Target, IrrE N-terminal-like domain-containing protein from Ligilactobacillus: MMFNHRIDTFLKENNITVVFLDDLNGKGLYIPKERTIILKSELPKEEQILVLLHEIGHLINDENVPGSYNNYYAPRSKMENKANDFMLRELLCSYLLTTGAEPADINCVAFLECEKLPLSLENDVKRILSEGTTKIGIC
Starting binder: PSEKEELREAKGKMERVKEYAEEEGISFELLAGIFKALFEEISKRLGFSEEQKKALREKIKELLKEYQ

A model of the two together, with the target as the first chain:
Amino acid sequence: MMFNHRIDTFLKENNITVVFLDDLNGKGLYIPKERTIILKSELPKEEQILVLLHEIGHLINDENVPGSYNNYYAPRSKMENKANDFMLRELLCSYLLTTGAEPADINCVAFLECEKLPLSLENDVKRILSEGTTKIGIC
Amino acid sequence: PSEKEELREAKGKMERVKEYAEEEGISFELLAGIFKALFEEISKRLGFSEEQKKALREKIKELLKEYQ
């Protein structure tokens, strides 16, 4: 088991290959056409999971773009927001399951600090929580 | 899939990874590391024989030589 049952099952069902490298310049890299994610092996497991979820978001969003895609279709900032959206939904799902809290009762700043995520994501977390439980990941 | 098809697909994957590396300006050292990691994962997952491993290593060497 590479990470946990939920993540490992998702990787298998979506035919995503994850490999680890020492001395990677960044924390992670994805190769969309080969459905491959590369993680820096030196990162703590918790951080590897965060990077993995972010890179999965990129991989999935690239596949949802129709036709020949030359990257002028969406600005880079919007692609990063979509990738963060996937990550945030999965982390919120885990947080709600672990704490037993209702989405309406979540302190967004506390959540972000617990997950060691930038507070600049607060509005995105608020938006996701406002959508209700049926839209927060696969819980 | 036959042993030949699995090996051919693995070689094709390495070719496309090299193409990606060229597009992104990835260093030779990083690409070599990526190939090593993919070789280990693919060989384990598909249960490659020593003959298949040898053939895939030769392909990787060829691709790295072209990349320099």

Every structure here is a computer model, and every statement about binding rests on a computed prediction of the interface, not on a laboratory measurement.

## Step 1: p.Arg16Ala

Arg16 sits on the binder's first helix. Its long, positively charged side chain lies against the target's Glu34 and forms a salt bridge with it. The swap puts a small, uncharged methyl group there.

The complex between the target and the p.Arg16Ala variant is predicted to bind less tightly than the starting design, which stays the best design so far. The model gives no reliable placement for Ala16, so its new contacts cannot be read. The likely reason is the missing charge: alanine cannot pair with an acidic residue.

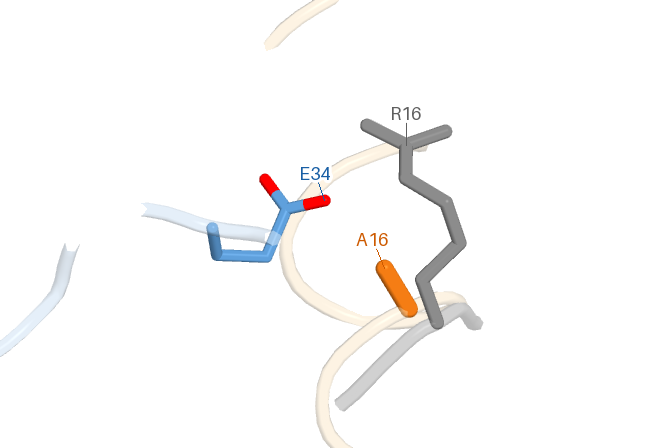
p.Arg16Ala, with the old side chain in gray, the new one in orange and the target's Glu34 in blue. Only one of the repeated predictions is pictured each time, with dashes for its possible hydrogen bonds; the text counts only contacts that most of the models share.

## Step 2: p.Val17Tyr, p.Gly33Lys, p.Arg45Tyr

Three swaps arrive together. Val17, on the first helix, rests against the target's Ile31. Gly33, on the second helix, only grazes the target's Leu21. Arg45, further along that helix, hydrogen-bonds to the target's Thr17.

Binding to the target is what is examined for this triple variant, and the predicted result is a loss relative to the best design so far, which is kept. None of the three new side chains is placed with confidence. Tyrosine and lysine are much larger than the valine and glycine they replace, so crowding may contribute, but the three effects cannot be separated.

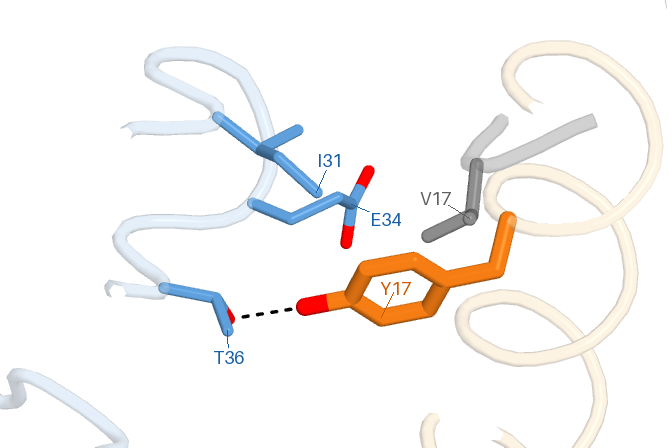
p.Val17Tyr beside the target's Ile31, Glu34 and Thr36.

## Step 3: p.Arg16Gln, p.Ile34Ala, p.Arg45Asp

Arg16 again gives up its salt bridge partner role with the target's Glu34, this time to a polar but uncharged glutamine. On the second helix, Ile34 packs against the target's Ile38 and is cut back to alanine. Arg45, the partner of the target's Thr17, becomes a negatively charged aspartate.

Judged against the best design so far, this variant's predicted hold on the target is much looser, and the design is not carried forward. The model does not settle where the new side chains go. Lost charge and lost nonpolar surface could both matter, and this trial cannot divide the blame.

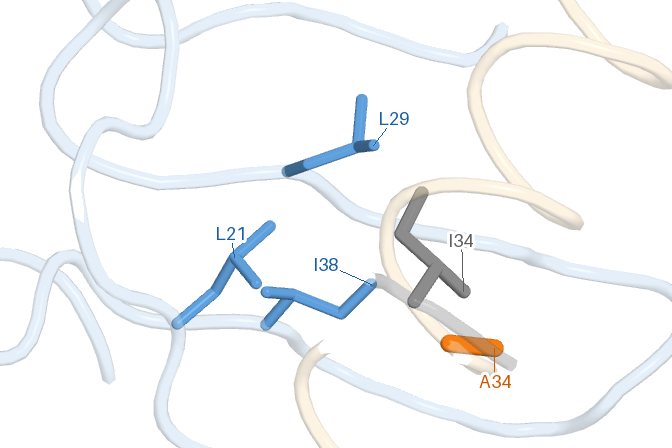
p.Ile34Ala beside the target's Leu21, Leu29 and Ile38.

## Step 4: p.Arg16Gly, p.Ile34Leu, p.Arg45His

The same three binder positions change again. Arg16, paired with the target's Glu34, loses its side chain altogether. Ile34, against the target's Ile38, becomes its isomer leucine. Arg45, bonded to the target's Thr17, becomes histidine.

The predicted verdict on this trio is strongly reduced binding, so the best design so far is unchanged. No new contact can be read with confidence. Glycine has no charge to offer the target's Glu34, which is a plausible part of the loss; the shares of the other two swaps remain unknown.

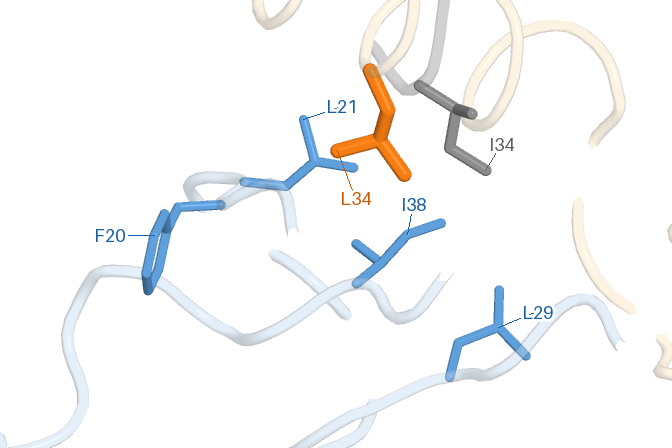
p.Ile34Leu, laid onto the earlier design's pose, beside the target's Phe20, Leu21, Leu29 and Ile38.

## Step 5: p.Lys13Arg, p.Tyr20Ile

Lys13, on the first helix, is busy: its side chain packs against the target's Glu34, forms a salt bridge with it, hydrogen-bonds to that residue's backbone and also bonds to the target's Thr36. Tyr20, lower on the same helix, lies against the target's Ile31. Arginine keeps the positive charge at 13, while isoleucine keeps a nonpolar side chain at 20 but removes the aromatic ring.

The affinity of this double variant for the target is predicted to decrease greatly, and the previous best stands. Neither replacement has a dependable position in the model. Losing the ring of Tyr20 may hurt, but the pair leaves open which swap matters more.

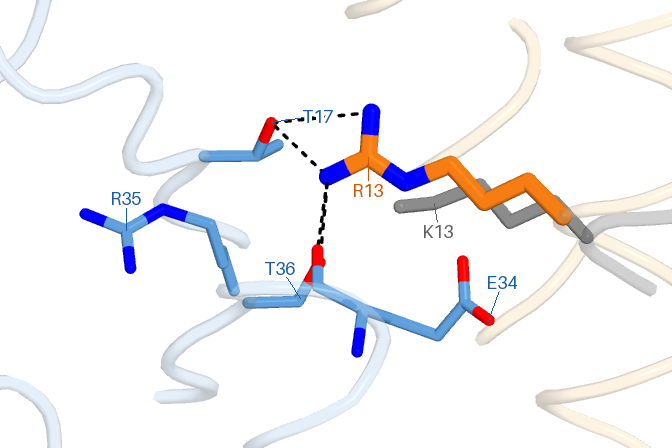
p.Lys13Arg beside the target's Thr17, Glu34, Arg35 and Thr36.

## Step 6: p.Lys13Pro

Lys13 now changes alone. Its contacts with the target's Glu34 and Thr36 are those just described, and proline can supply neither the charge nor the hydrogen bonds of its side chain.

The complex between the target and the p.Lys13Pro variant is predicted to bind far less tightly than the best design so far, which remains in place. Pro13 cannot be located with confidence. Besides removing the charge, proline tends to disrupt helices, and this position is within one.

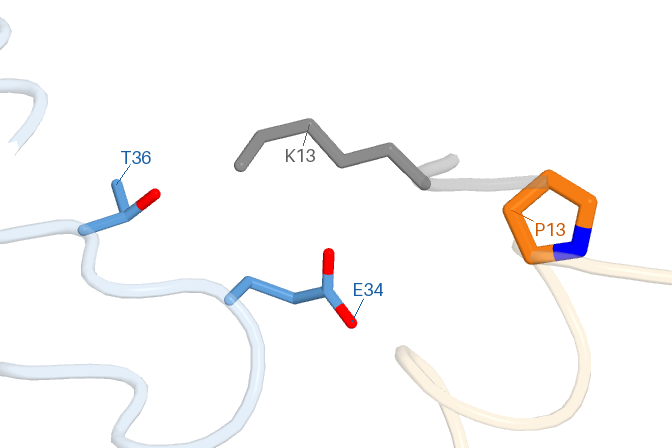
p.Lys13Pro, laid onto the earlier design's pose, beside the target's Glu34 and Thr36.

## Step 7: p.Leu30Ala

Leu30 is on the second helix, where it makes only light contact with the target's Leu21 and Leu24. Alanine keeps the position nonpolar but much smaller.

Binding to the target is what is examined for the p.Leu30Ala variant, and the predicted result is a large loss relative to the best design so far, which is retained. The new contacts are too uncertain to describe. Reduced nonpolar bulk is the probable cause, although the loss is larger than such light contacts would suggest.

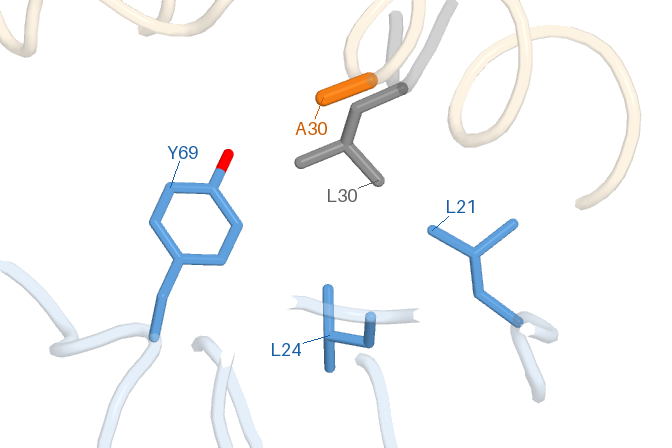
p.Leu30Ala beside the target's Leu21, Leu24 and Tyr69.

## Step 8: p.Lys13Tyr, p.Arg16Phe

Both swaps replace a positive charge with an aromatic ring. Lys13 and Arg16 each form a salt bridge with the target's Glu34, and Lys13 also hydrogen-bonds to the target's Thr36.

Judged against the best design so far, the double variant's predicted hold on the target is much looser, and it is set aside. The model commits to no position for either ring. Removing both positive charges facing an acidic residue is the simplest explanation, though the two contributions stay entangled.

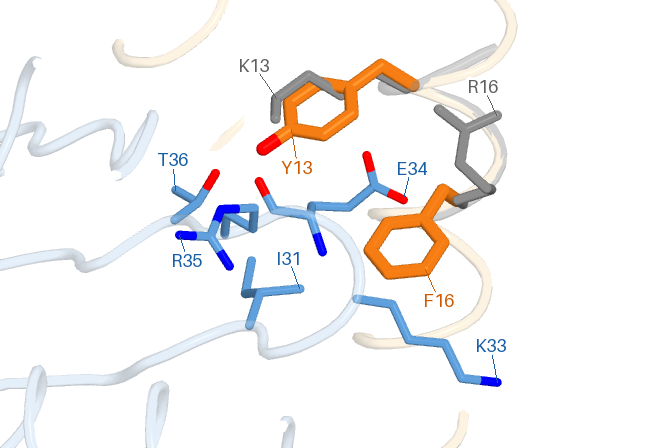
p.Lys13Tyr and p.Arg16Phe, laid onto the earlier design's pose, beside the target's Ile31, Lys33, Glu34, Arg35 and Thr36.

## Step 9: p.Gly33Leu

Gly33 has no side chain and merely brushes the target's Leu21 from the second helix. Leucine adds a sizeable nonpolar group facing a nonpolar neighbor.

The predicted verdict on p.Gly33Leu is strongly reduced binding, and the best design so far does not change. Leu33 has no trustworthy placement. The added bulk probably does not fit, even though its chemistry resembles that of the target's Leu21.

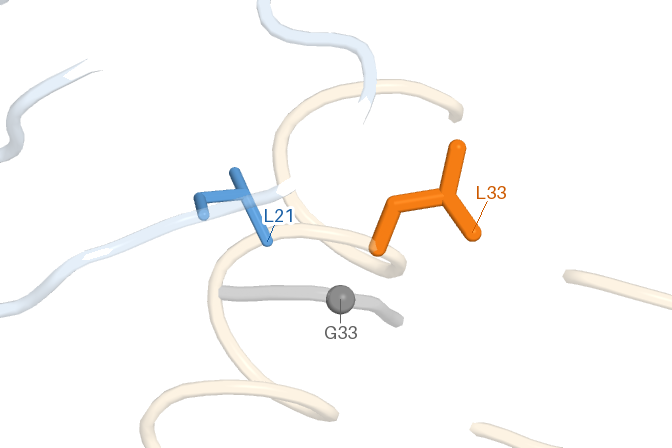
p.Gly33Leu beside the target's Leu21.

## Step 10: p.Ile34Met

Ile34, which packs against the target's Ile38, changes by itself here. Methionine is also nonpolar, but its chain is longer, unbranched and more flexible.

The p.Ile34Met variant's affinity for the target is predicted to decrease, and the earlier design is kept. Where Met34 settles is unclear. Since nonpolar character is preserved, the shape of the side chain may be what counts.

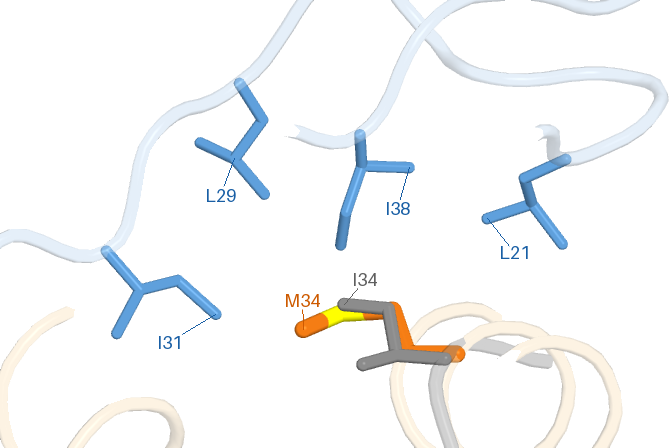
p.Ile34Met beside the target's Leu21, Leu29, Ile31 and Ile38.

## Step 11: p.Glu22Arg

Glu22 lies near the end of the first helix and has no lasting contact with the target. The swap reverses its charge from negative to positive.

The complex between the target and the p.Glu22Arg variant is predicted to bind more tightly than the best design so far, and it becomes the new best. Arg22 makes no steady contact either. Elsewhere, the binder's Tyr20 now also packs against the target's Pro32, while Lys13 no longer packs against the target's Glu34. These shifts do not clearly explain the gain.

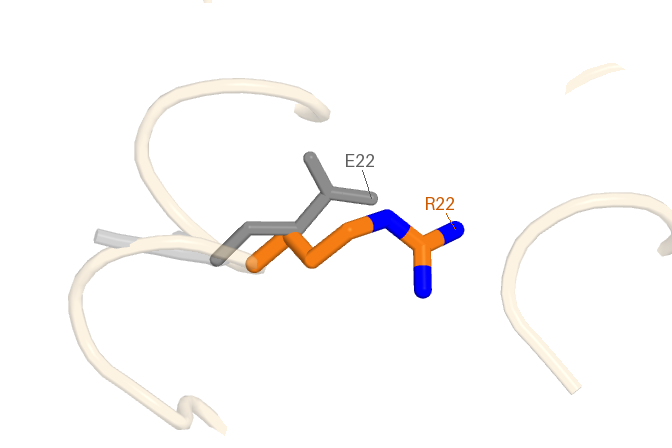
p.Glu22Arg, with no target residue close enough to be drawn.

## Step 12: p.Arg16Gln, p.Ala37Val

From here, swaps are made on the design carrying Arg22. Arg16 still pairs with the target's Glu34. Ala37, on the second helix, packs against the target's Val19, and valine would enlarge it.

Binding to the target is what is examined for this double variant, and the predicted result is a large loss relative to the best design so far, which is kept. Neither new side chain is placed reliably. Glutamine's lack of charge is a likely contributor, but the effect of valine cannot be isolated.

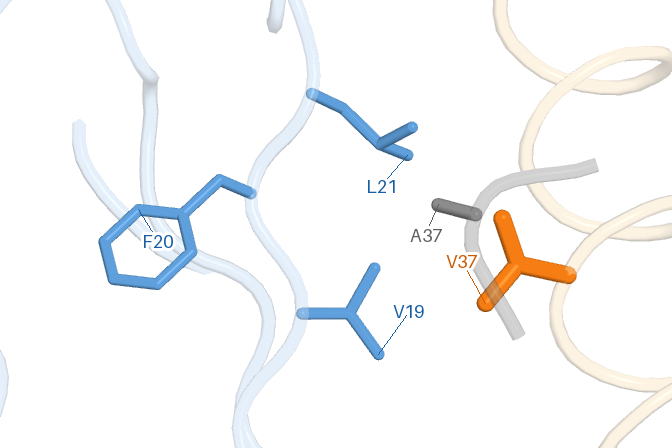
p.Ala37Val beside the target's Val19, Phe20 and Leu21.

## Step 13: p.Arg16Ala

The swap from the first step returns, now on the improved design. Arg16 again has both its packing and its salt bridge with the target's Glu34 to lose.

Judged against the best design so far, the p.Arg16Ala variant's predicted hold on the target is much looser, and it is not adopted. This time Ala16 can be placed: it still rests against the target's Glu34, but the salt bridge is gone. The binder's Tyr20 also loses its contact with the target's Pro32. The missing charge again seems the likeliest reason.

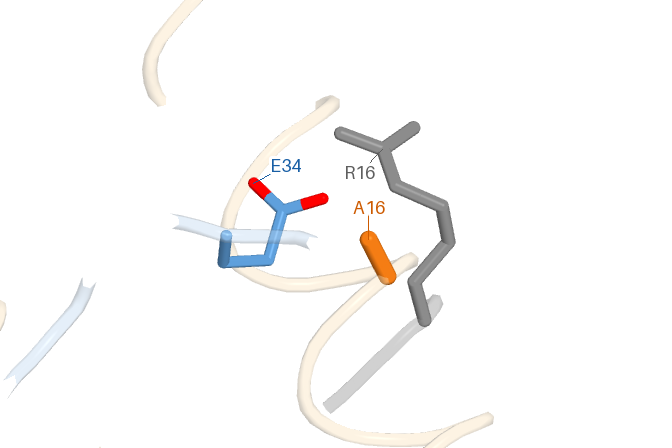
p.Arg16Ala on the improved design, beside the target's Glu34.

## Step 14: p.Tyr20Gln, p.Ile34Val, p.Ala37Leu

Tyr20 packs against the target's Ile31 and Pro32, Ile34 against the target's Ile38, and Ala37 against the target's Val19. The swaps make the first polar, the second slightly smaller and the third larger.

The predicted verdict on this trio is strongly reduced binding, leaving the best design so far as it was. The model is unsure of all three replacements. Polar glutamine suits a nonpolar patch poorly, which may explain part of the loss, but no single swap can be held responsible.

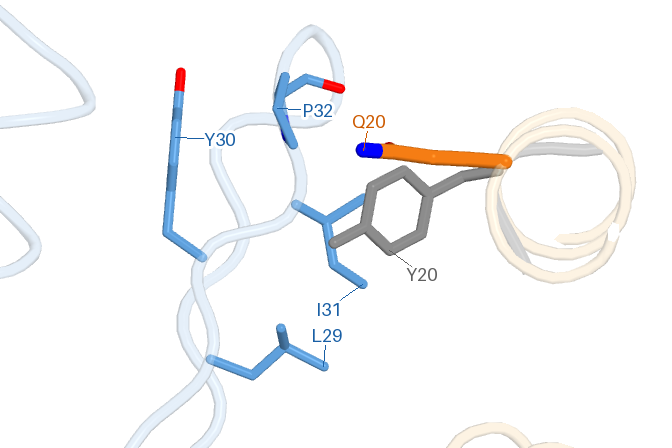
p.Tyr20Gln, laid onto the earlier design's pose, beside the target's Leu29, Tyr30, Ile31 and Pro32.

## Step 15: p.Leu30Phe, p.Glu41Arg

Leu30 lightly touches the target's Leu21 and Leu24. Glu41, later on the second helix, packs against the target's Val19. One swap brings in a larger aromatic ring; the other reverses a charge.

The affinity of this double variant for the target is predicted to decrease greatly, and the design is dropped. No contacts can be assigned to Phe30 or Arg41 with confidence. Excess bulk at 30 is one possibility, but the charge reversal at 41 is equally open to suspicion.

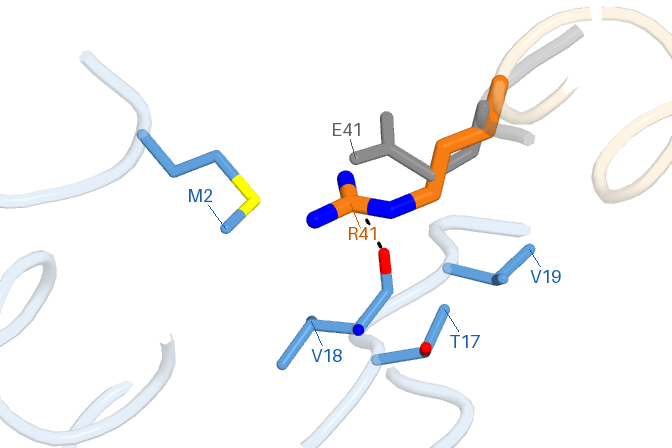
p.Glu41Arg beside the target's Met2, Thr17, Val18 and Val19.

## Step 16: p.Val17Ile, p.Leu30Met

Val17 packs against the target's Ile31, and isoleucine extends it by one carbon. Leu30, with its light touch on the target's Leu21 and Leu24, becomes the more flexible methionine.

The complex between the target and this double variant is predicted to bind more tightly than the best design so far, and both swaps are carried forward. Ile17 keeps the contact with the target's Ile31, while Met30 packs against the target's Leu24. A little more nonpolar surface may help, though this trial alone does not say at which position.

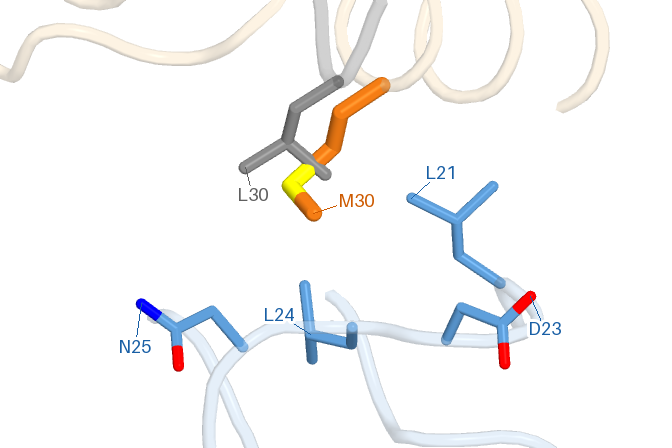
p.Leu30Met beside the target's Leu21, Asp23, Leu24 and Asn25.

## Step 17: p.Ile34Ser

Ile34 still packs against the target's Ile38. Serine is both smaller and polar.

Binding to the target is what is examined for the p.Ile34Ser variant, and the predicted result is a large loss relative to the best design so far, which is kept. Ser34 has no firm position in the model. A small polar group is probably a poor partner for the nonpolar side chain of the target's Ile38.

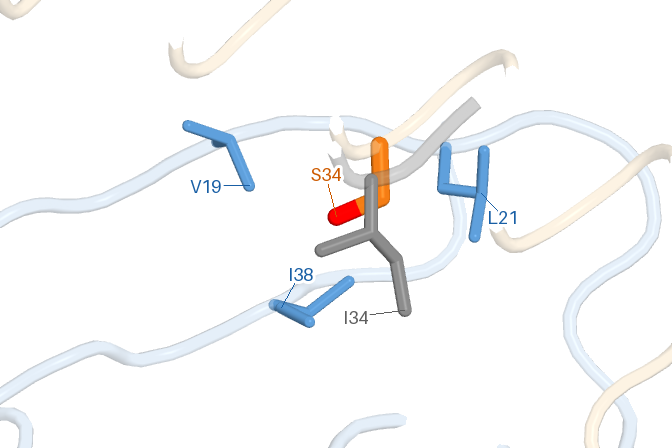
p.Ile34Ser beside the target's Val19, Leu21 and Ile38.

## Step 18: p.Met30Leu

This swap restores the original leucine at position 30 while keeping Ile17 and Arg22. Met30 packs against the target's Leu24.

Judged against the best design so far, the p.Met30Leu variant's predicted hold on the target is neither firmer nor looser, to within a small margin, and Met30 stays. Leu30 also packs against the target's Leu24, so the two nonpolar side chains seem interchangeable. This suggests that p.Val17Ile accounts for most of the gain in step 16.

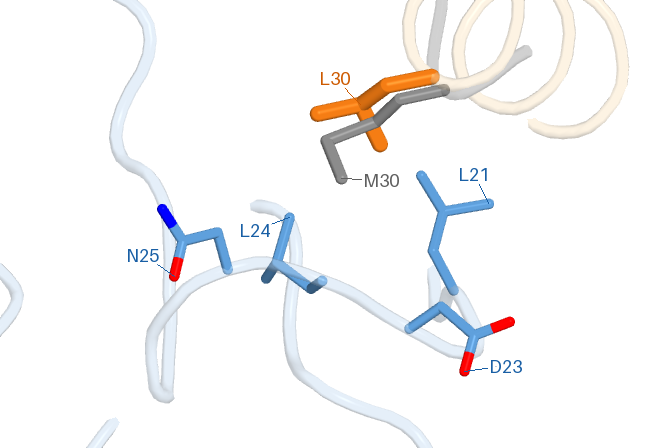
p.Met30Leu beside the target's Leu21, Asp23, Leu24 and Asn25.

## Step 19: p.Met14Leu, p.Ile26Phe, p.Met30Leu

Met14, on the first helix, has no steady contact with the target. Ile26, in the loop between the helices, barely reaches the target's Leu29. Met30 packs against the target's Leu24 and again becomes leucine.

The predicted verdict on this trio is improved binding, and it becomes the new best. Phe26 now packs against the target's Leu29, Leu14 still has no steady contact, and Leu30 only skims the target's Leu21 and Leu24. The larger ring at 26 is a plausible source of the gain, but p.Met14Leu is not tested separately.

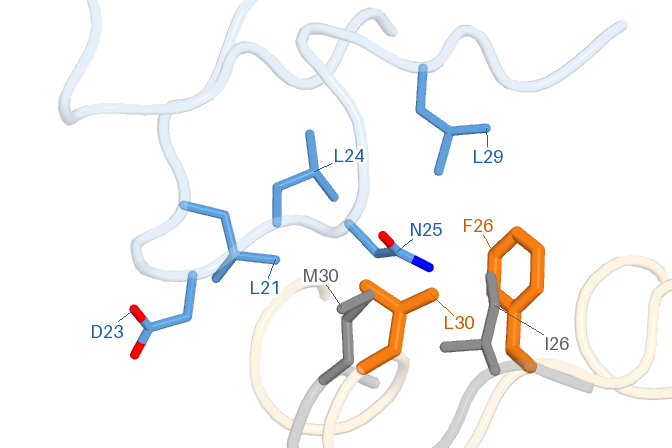
p.Met30Leu and p.Ile26Phe beside the target's Leu21, Asp23, Leu24, Asn25 and Leu29.

## The final design

The design from step 19 is the overall best, predicted to bind far more tightly than the start. It carries Leu14, Ile17, Arg22 and Phe26, with the original leucine at 30.

Final binder: PSEKEELREAKGKLERIKEYAREEGFSFELLAGIFKALFEEISKRLGFSEEQKKALREKIKELLKEYQ

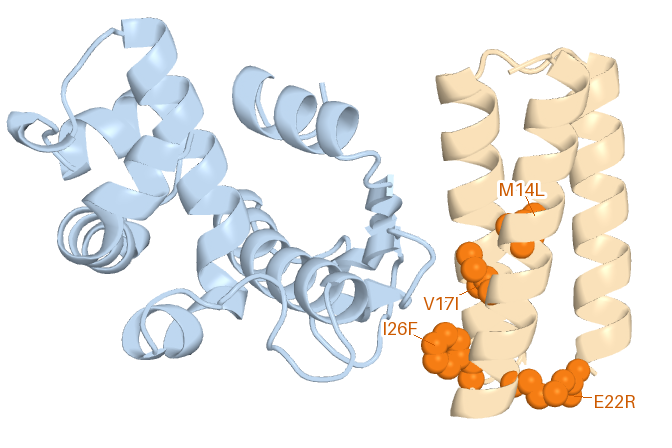
The whole final complex, target in pale blue and binder in pale orange, with the side chains that differ from the start as orange spheres.

## What this target wants from a binder

The predictions favor positive charge on the first helix facing the target's Glu34. Arg16 is the clearest case, since alanine alone loses twice. Lys13 also appears important: proline alone is costly, while arginine and tyrosine fail only in company, so their own effects are uncertain.

Beside that charged patch, the predictions favor nonpolar contact with the target's Ile31. Isoleucine looks better than valine at 17. Tyrosine at 20 is the safest choice, though its replacements were never tried alone.

On the second helix, position 34 favors isoleucine against the target's Ile38; methionine and serine each lose on their own. Position 30 accepts leucine or methionine, but not alanine. Position 33 is best left as glycine, because leucine there is costly. Phenylalanine at 26 and arginine at 22 accompany gains, the first without separate proof and the second without a clear contact to explain it.

Ala37, Glu41 and Arg45 touch the target's Val19 or Thr17 and are best kept, with some doubt, as their swaps always came with others. Leu38, also against the target's Val19, was never changed. Above all, the predictions advise against removing charge near the target's Glu34, placing polar groups against its Ile38, or adding bulk at position 33.